# Substitutions in an antibody Fv modelled against GpW

The target is the GpW protein from Betaproteobacteria.

Target sequence: MSAACTANQLQQARARLQAYLAAEVRILESQEYVIGNGGTARRNRRADLESVQAGIKEVRAEIQRLESLAEPRVAYIRPY

Starting Fv, with the heavy and light chains each numbered sequentially: VH: DVQLQESGPSLVKPSQTLSLTCSVTGDSITRDIWSWIRKFPGNRLEYMGYVNPDGDTYYNPSLKSRISITRDTSKNQYYLDLNSVTTEDTATYYCANFGLSYWGQGTLVTVSA VL: DIVLTQSPATLSVTPGNSVSLSCRASQSVGKFLHWYQQKSHESPRLLIKYAYYLQSGIPSRFSGSGSGTDFTLSINSVETEDFGMYFCQQSRQLPKTFGGGTKLEIK

Predicted starting complex, target first:
């Protein structure tokens, strides 16, 4: 995989991560505010939250793989 | 940007009612849940209660017989009344939104004869 | 009420070193645990919301971890502006409750 291709995939994965993180915050805030409006509608957003958290885990693993591919190679050490 | 400002007397005598005003700018108070919090000497924080967009209230059970939170949407203000105060009610009083992300500067209220 | 227990009560640190502050809840609060800084004569300042989310304007040397009952606020390479009181706060159920605080002071 070329360095330019890896850099593009990293940029796209990081953008996906930010979108997932923003979605998680909004869902948690919604659940918090249900309590303040006298509701108990935790079920209303629980499945969405679990899906978003799974996506975060997946994208973070993908970013870690792509970063390892973009790192400079260790210089060879001559054995003599 | 949302700003909150507490106002009211800094000294209240025992057995009187402590009355404070929170003035909100940068958003309508009908769009959020608005809270009162106090901090005692010794760094103990206590959540006192809220008023929500429907005008419904919550009061911490530790205060329920003495506390009232009201609002005036035309002035974009909400209010704290704490009845029958004692020296143990001496604290810095803060207004804040429900998420506790926006706080007023706080006002110290001393209860003393 | 959910009791939040912070430890240590006081933490002395030399600027440049890293520290961790603990908050333990008497029952699970999920991710509804938040961290505040309060300096003398100032209002509380929200640092981290929902255990992990660094708020806008807060330096990246601050981070949070944990879920359920055990939570940690970490400060990498403490700076002189970081000294003050730190509180955790739960929003899982009413009343919202705060920890007793950790004082971060210069060693």
């Amino acid at each position: 995989m070329s360095a330019a291709c890896t850099a593009n995939q990293l940029q796209q994965a990081r953008a996906r991560l930010q979108a997932y993180l923003a979605a998680e915050v909004r869902i948690l805030e919604s659940q918090e505010y249900v309590i303040g409006n006298g509701g108990t509608a935790r079920r209303n957003r629980r499945a969405d939250l679990e899906s978003v958290q799974a996506g975060i885990k997946e994208v973070r693993a993908e970013i870690q793989r792509l970063e390892s591919l973009a790192e400079p190679r260790v210089a060879y050490i001559r054995p003599y | 940007d949302v700003q909150l400002q507490e106002s009211g007397p800094s000294l209240v005598k025992p057995s009187q009612t402590l009355s404070l005003t929170c003035s909100v700018t940068g958003d309508s108070i009908t769009r959020d849940i608005w809270s009162w919090i106090r901090k005692f000497p010794g760094n103990r924080l206590e959540y006192m209660g809220y008023v929500n967009p429907d005008g419904d209230t919550y009061y911490n059970p530790s205060l329920k017989s003495r506390i009232s939170i009201t609002r005036d949407t035309s002035k974009n203000q909400y209010y704290l009344d704490l009845n029958s105060v004692t020296t143990e009610d001496t604290a810095t009083y803060y207004c804040a939104n429900f998420g506790l992300s926006y706080w007023g500067q706080g006002t110290l209220v001393t209860v003393s004869a | 009420d959910i009791v939040l227990t912070q430890s240590p009560a006081t933490l002395s640190v030399t600027p440049g070193n890293s520290v961790s502050l603990s908050c333990r809840a008497s029952q699970s609060v999920g991710k509804f645990l938040h961290w505040y800084q309060q300096k003398s004569h100032e209002s509380p300042r929200l640092l981290i919301k929902y255990a992990y989310y660094l708020q806008s304007g807060i330096p990246s040397r601050f981070s949070g971890s944990g879920s359920g009952t055990d939570f940690t606020l970490s400060i990498n390479s403490v700076e002189t502006e970081d000294f003050g009181m730190y509180f955790c706060q739960q929003s899982r159920q009413l009343p919202k409750t705060f920890g007793g605080g950790t004082k971060l002071e210069i060693k």

All structures are computed, and every statement about binding rests on a prediction for the modelled interface, not on a measurement.

## Heavy CDR-H3 and light CDR-L2

Heavy F98L, in CDR-H3, is predicted to be neutral. The phenylalanine packs against target E32, Y33 and G36, whereas the smaller leucine reaches only Y33 and G36. Elsewhere, new contacts with target N37 and G38 may offset losses that include the salt bridge from light K96 to target E32. The starting design is kept.

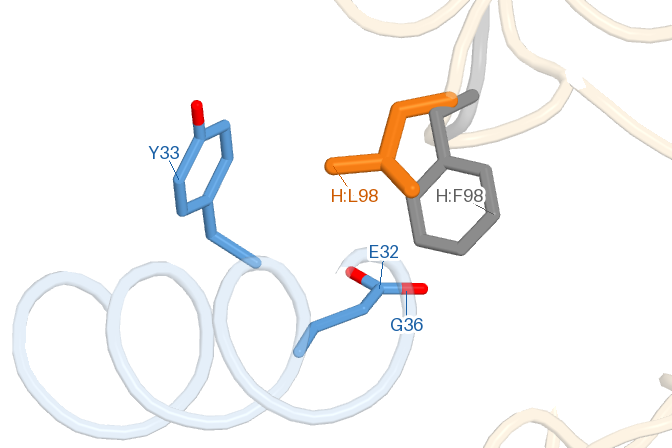
Heavy F98L beside target E32, Y33 and G36, with the old side chain in gray, the new one in orange and target residues in blue. In every panel, a dashed line is a polar contact in that particular model; the description keeps to bonds found in a majority of the models.

With light Y53H, in CDR-L2, predicted affinity rises. Both side chains lie against target L21, E24 and V25 and hydrogen-bond to E24. Histidine offers a compact polar ring suited to an acidic neighbor, but the unchanged contacts do not explain the gain. This variant becomes the best design so far.

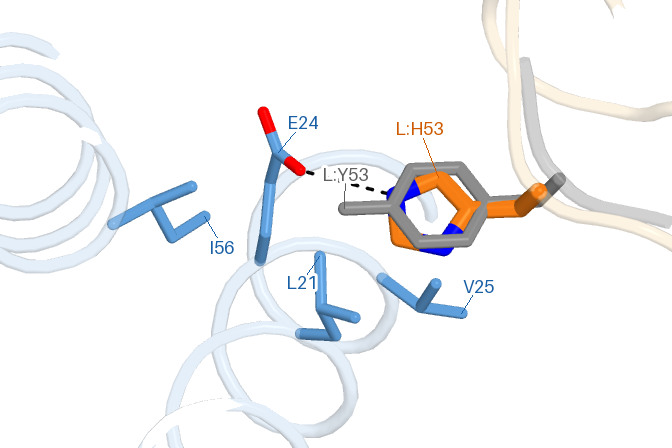
Light Y53H with target L21, E24, V25 and I56.

## Heavy CDR-H2 and the light-chain loops

Heavy N52A is predicted to diminish binding and is not kept. The CDR-H2 asparagine only grazes target G36 and N37, and alanine retains just the faint contact with N37. Light L94 also loses its packing on target I35, so the asparagine may help to position this end of the interface.

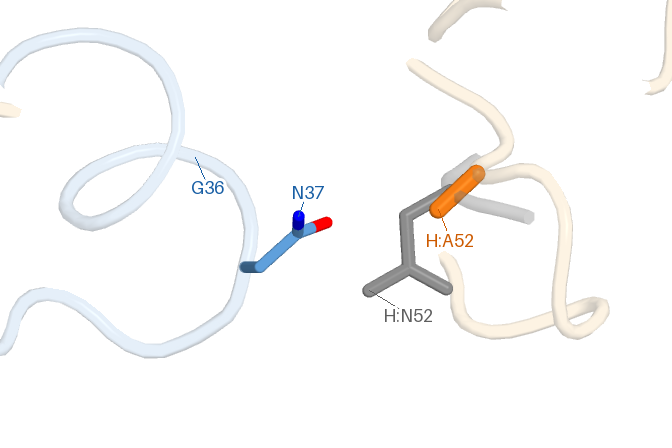
Heavy N52A next to target G36 and N37.

The variant combining light K31R, H34V and L94V scores far below the best design so far. Beforehand, light K31 and H34 make only marginal contact, while light L94 in CDR-L3 packs on target I35. The variant cannot be placed reliably on the target, so its contacts are unknown and no single substitution can be blamed.

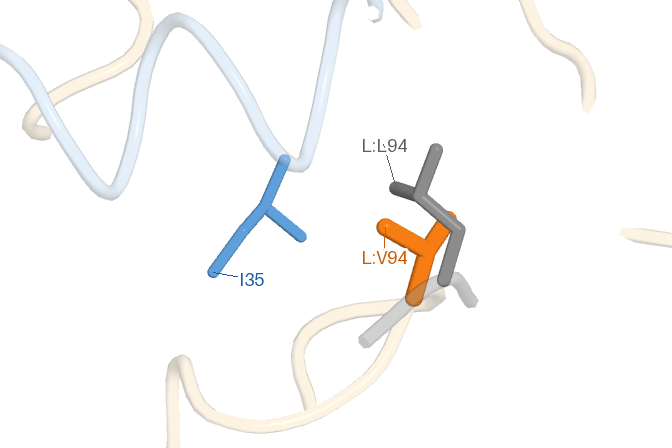
Light L94V and target I35.

Heavy Y50V and N52S together with light L94R are predicted to be deleterious. Heavy Y50 packs on target G36 and hydrogen-bonds to its backbone, and the short, nonpolar valine does neither. The serine merely brushes target N37, while the arginine preserves packing on target I35 and extends to G36. Heavy I33 also leaves that glycine. Losing the tyrosine is a plausible cause, though it is not tested alone.

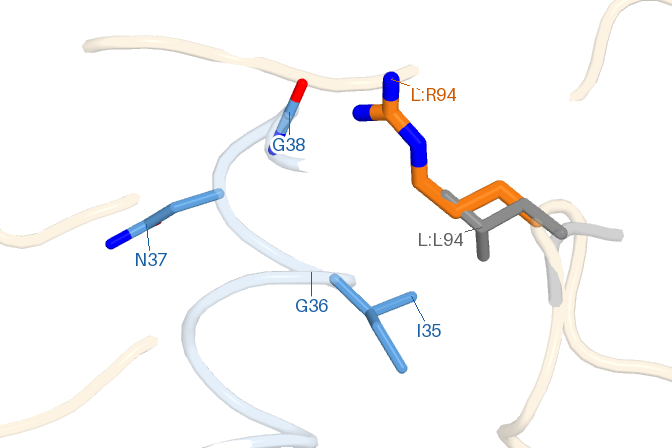
Light L94R with target I35, G36, N37 and G38.

Predicted affinity falls sharply when heavy N52S is combined with light Y50P and S91E, and no dependable bound structure emerges. In the best design so far, light Y50 covers target V25, L28 and E29, and both light Y50 and S91 hydrogen-bond to target E32. Proline removes the aromatic surface and constrains the loop, while glutamate would put a negative charge beside target E32. Either could contribute.

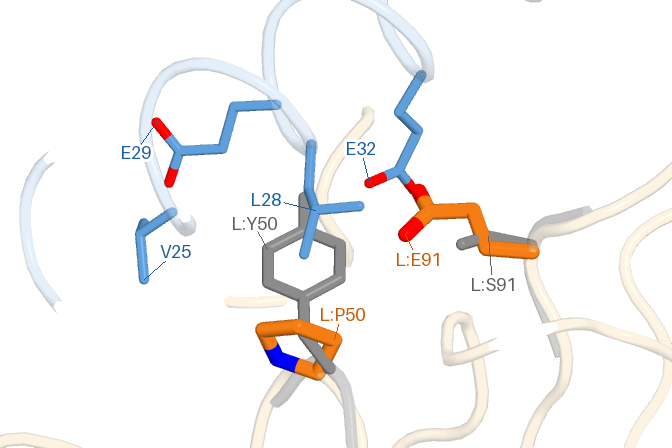
Light Y50P and S91E, laid onto the earlier design's pose, with target V25, L28, E29 and E32.

Heavy P53Y leaves predicted affinity essentially unchanged and is not adopted. The CDR-H2 proline skims target N37, and the much larger tyrosine adds only a glancing contact with target Y33. A backbone hydrogen bond appears between heavy G99 and target Y33, without evident benefit.

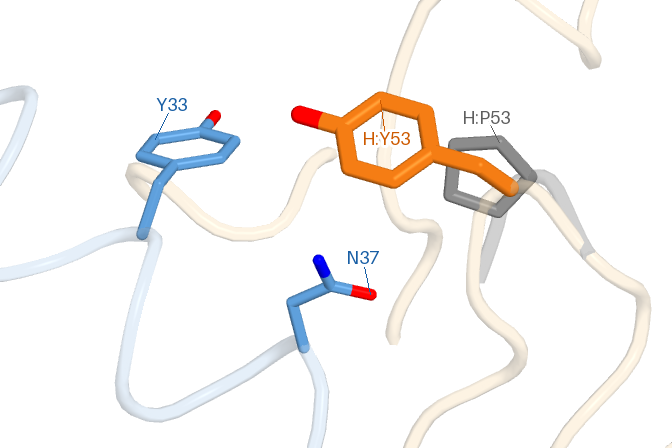
Heavy P53Y near target Y33 and N37.

Light F32D, in CDR-L1, is expected to give a far weaker binder. The phenylalanine rests on target L28 and Q31, whereas the aspartate variant has no trustworthy placement. The likely reason is that a broad nonpolar ring gives way to a small negative group close to the acidic target E32.

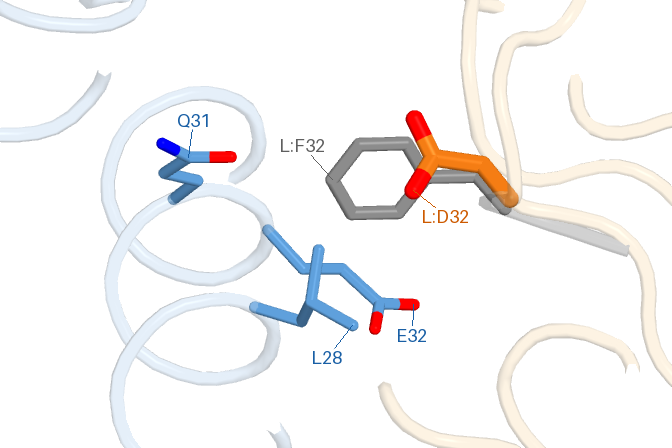
Light F32D, overlaid on the earlier design's pose, with target L28, Q31 and E32.

The combination of heavy N52Q, heavy P53K and light Y52N is predicted to be strongly deleterious. The glutamine stays as loosely associated with target G36 and N37 as the asparagine, and the lysine makes no lasting contact. Light Y52 hydrogen-bonds to target E24, a bond lost with the shorter asparagine. Heavy I33 also stops packing on target G36. A new salt bridge from light K31 to target E24 apparently does not compensate, but the individual effects remain unresolved.

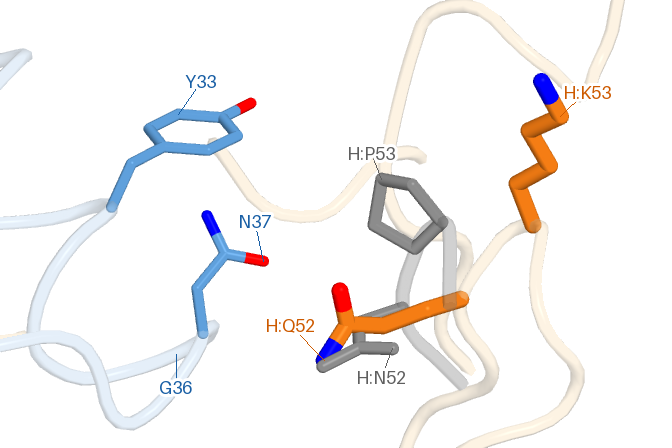
Heavy N52Q and P53K with target Y33, G36 and N37.

## The loops around target L28 to Y33

Heavy D32N, heavy G99L and light Y50F together are predicted to boost binding. The asparagine makes faint contact with target Y33, where the aspartate has no steady partner. Glycine hardly reaches the target, but leucine packs on its E29, E32 and Y33. The phenylalanine preserves the tyrosine's packing on target V25, L28 and E29 while giving up the hydrogen bond to E32, and light K49 switches its salt bridge from target E32 to E29. The added leucine surface may explain the gain, although no variant isolates it. All three substitutions are carried forward.

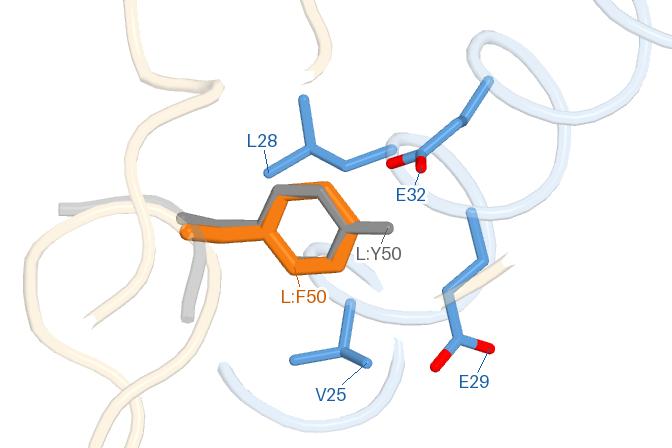
Light Y50F with target V25, L28, E29 and E32.

Heavy F98R scores below this new best design so far. Arginine forms a salt bridge with target E32, hydrogen-bonds to the backbone of E29 and still packs on Y33. However, the phenylalanine's packing on target E32 and G36 disappears, heavy I33 and N52 lose contacts with target G36, and heavy L99 leaves target E32. Given the neutral result with leucine, position 98 seems to favor nonpolar bulk over charge pairing.

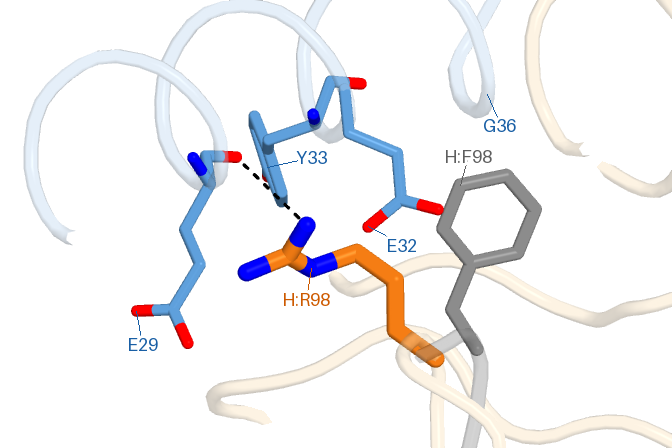
Heavy F98R among target E29, E32, Y33 and G36.

For heavy L99I, the prediction is neutral. Isoleucine keeps the leucine's packing on target E32 and Y33 but not on E29, suggesting that this last contact is dispensable. Leucine stays in place.

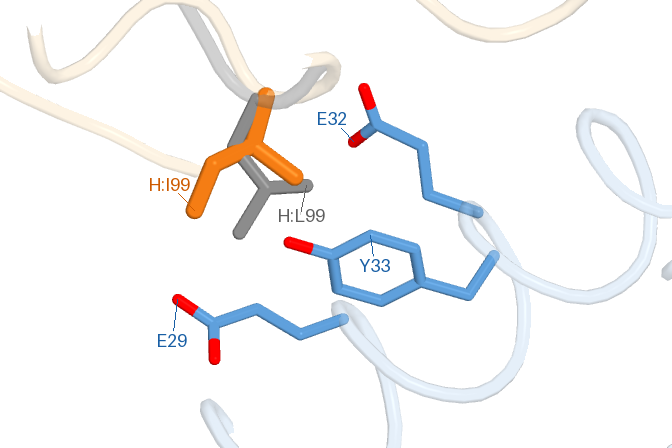
Heavy L99I with target E29, E32 and Y33.

Light K31L is predicted to be beneficial and is carried forward. The CDR-L1 lysine has no persistent target contact, whereas leucine packs on target L28, already flanked by light F32 and F50. Extending this hydrophobic cluster probably outweighs the accompanying loss of the salt bridge between light K49 and target E29.

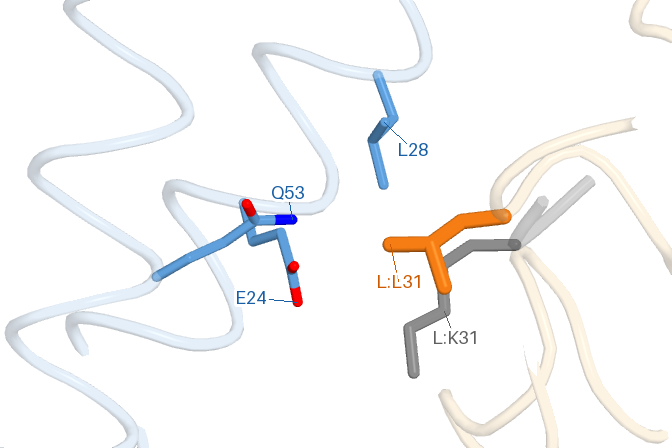
Light K31L with target E24, L28 and Q53.

The variant carrying light F32A, F50Y and L94A is expected to be a weaker binder. Alanine at light position 32 gives up packing on target L28, Q31 and E32, and alanine at 94 only just reaches target I35. The tyrosine regains its hydrogen bond to target E32 but loses packing on V25, and light K49 pairs with target E29 again. Lost nonpolar contact is a likely explanation, consistent with light F32D, but the substitutions cannot be separated.

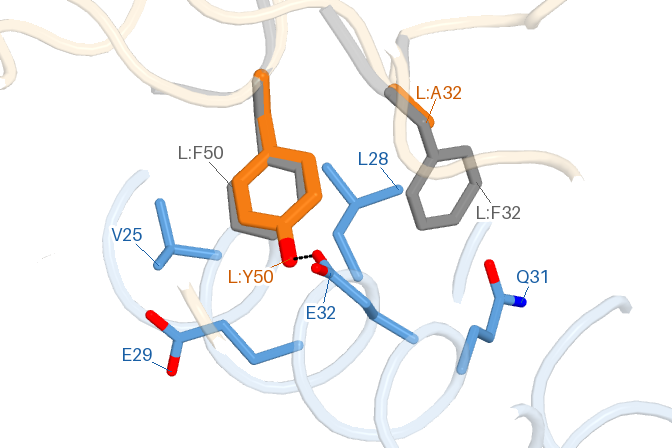
Light F50Y and F32A with target V25, L28, E29, Q31 and E32.

Predicted affinity falls with heavy N32E, Y50F and L99K. The glutamate turns a faint contact with target Y33 into a hydrogen bond. The phenylalanine still packs on target G36 but lacks the hydroxyl that binds its backbone. Lysine forms a salt bridge with target E29 and keeps packing on E29 and Y33, but not on E32. Light K96 also loses its salt bridge to target E32. The new polar contacts appear insufficient to cover these losses, and the variant is set aside.

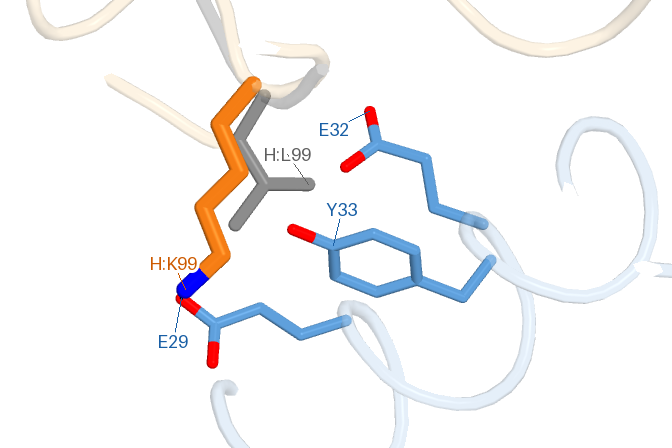
Heavy L99K with target E29, E32 and Y33.

## The complete interface

The best design overall carries heavy D32N and G99L with light K31L, Y50F and Y53H. It is predicted to bind far more strongly than the starting design, and its interface is modelled with confidence.

Final sequence: VH: DVQLQESGPSLVKPSQTLSLTCSVTGDSITRNIWSWIRKFPGNRLEYMGYVNPDGDTYYNPSLKSRISITRDTSKNQYYLDLNSVTTEDTATYYCANFLLSYWGQGTLVTVSA VL: DIVLTQSPATLSVTPGNSVSLSCRASQSVGLFLHWYQQKSHESPRLLIKFAYHLQSGIPSRFSGSGSGTDFTLSINSVETEDFGMYFCQQSRQLPKTFGGGTKLEIK

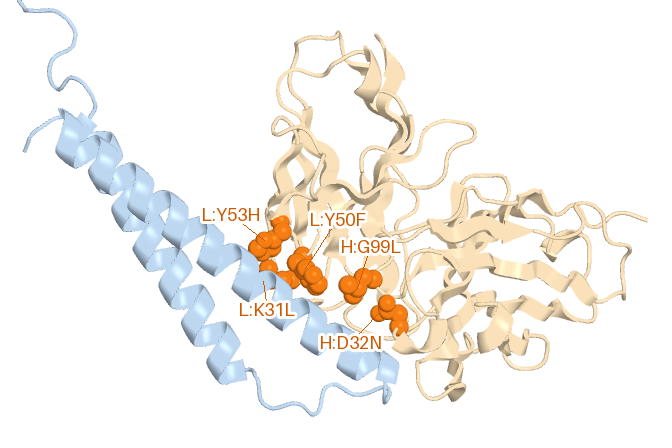
The final complex, with the target in pale blue, the binder in pale orange and side chains that differ from the start as orange spheres.

## What GpW wants from a binder

The predictions favor nonpolar cover along the target's helical surface. Light L31, F32 and F50 surround target L28, with the clearest evidence supporting leucine at 31 and phenylalanine at 32. Against target E32 and Y33, the heavy chain is best served by phenylalanine or leucine at 98 and leucine or isoleucine at 99. Light L94 covers target I35, though it is changed only in combinations.

The favored designs also keep specific polar partners. Light Y52 and H53 hydrogen-bond to target E24, with histidine preferred over tyrosine at 53. Light S91 and K96 engage target E32, heavy Y50 binds the backbone of target G36, and asparagine is preferred over alanine at neighboring heavy position 52.

The predictions disfavor shrinking the aromatic side chains at light 32 and, less certainly, at position 50 of either chain. They also argue against acidic groups at light 32 and possibly light 91, near target E32. Although the target surface is rich in glutamate, trading hydrophobic packing in CDR-H3 for a salt bridge is not predicted to strengthen binding.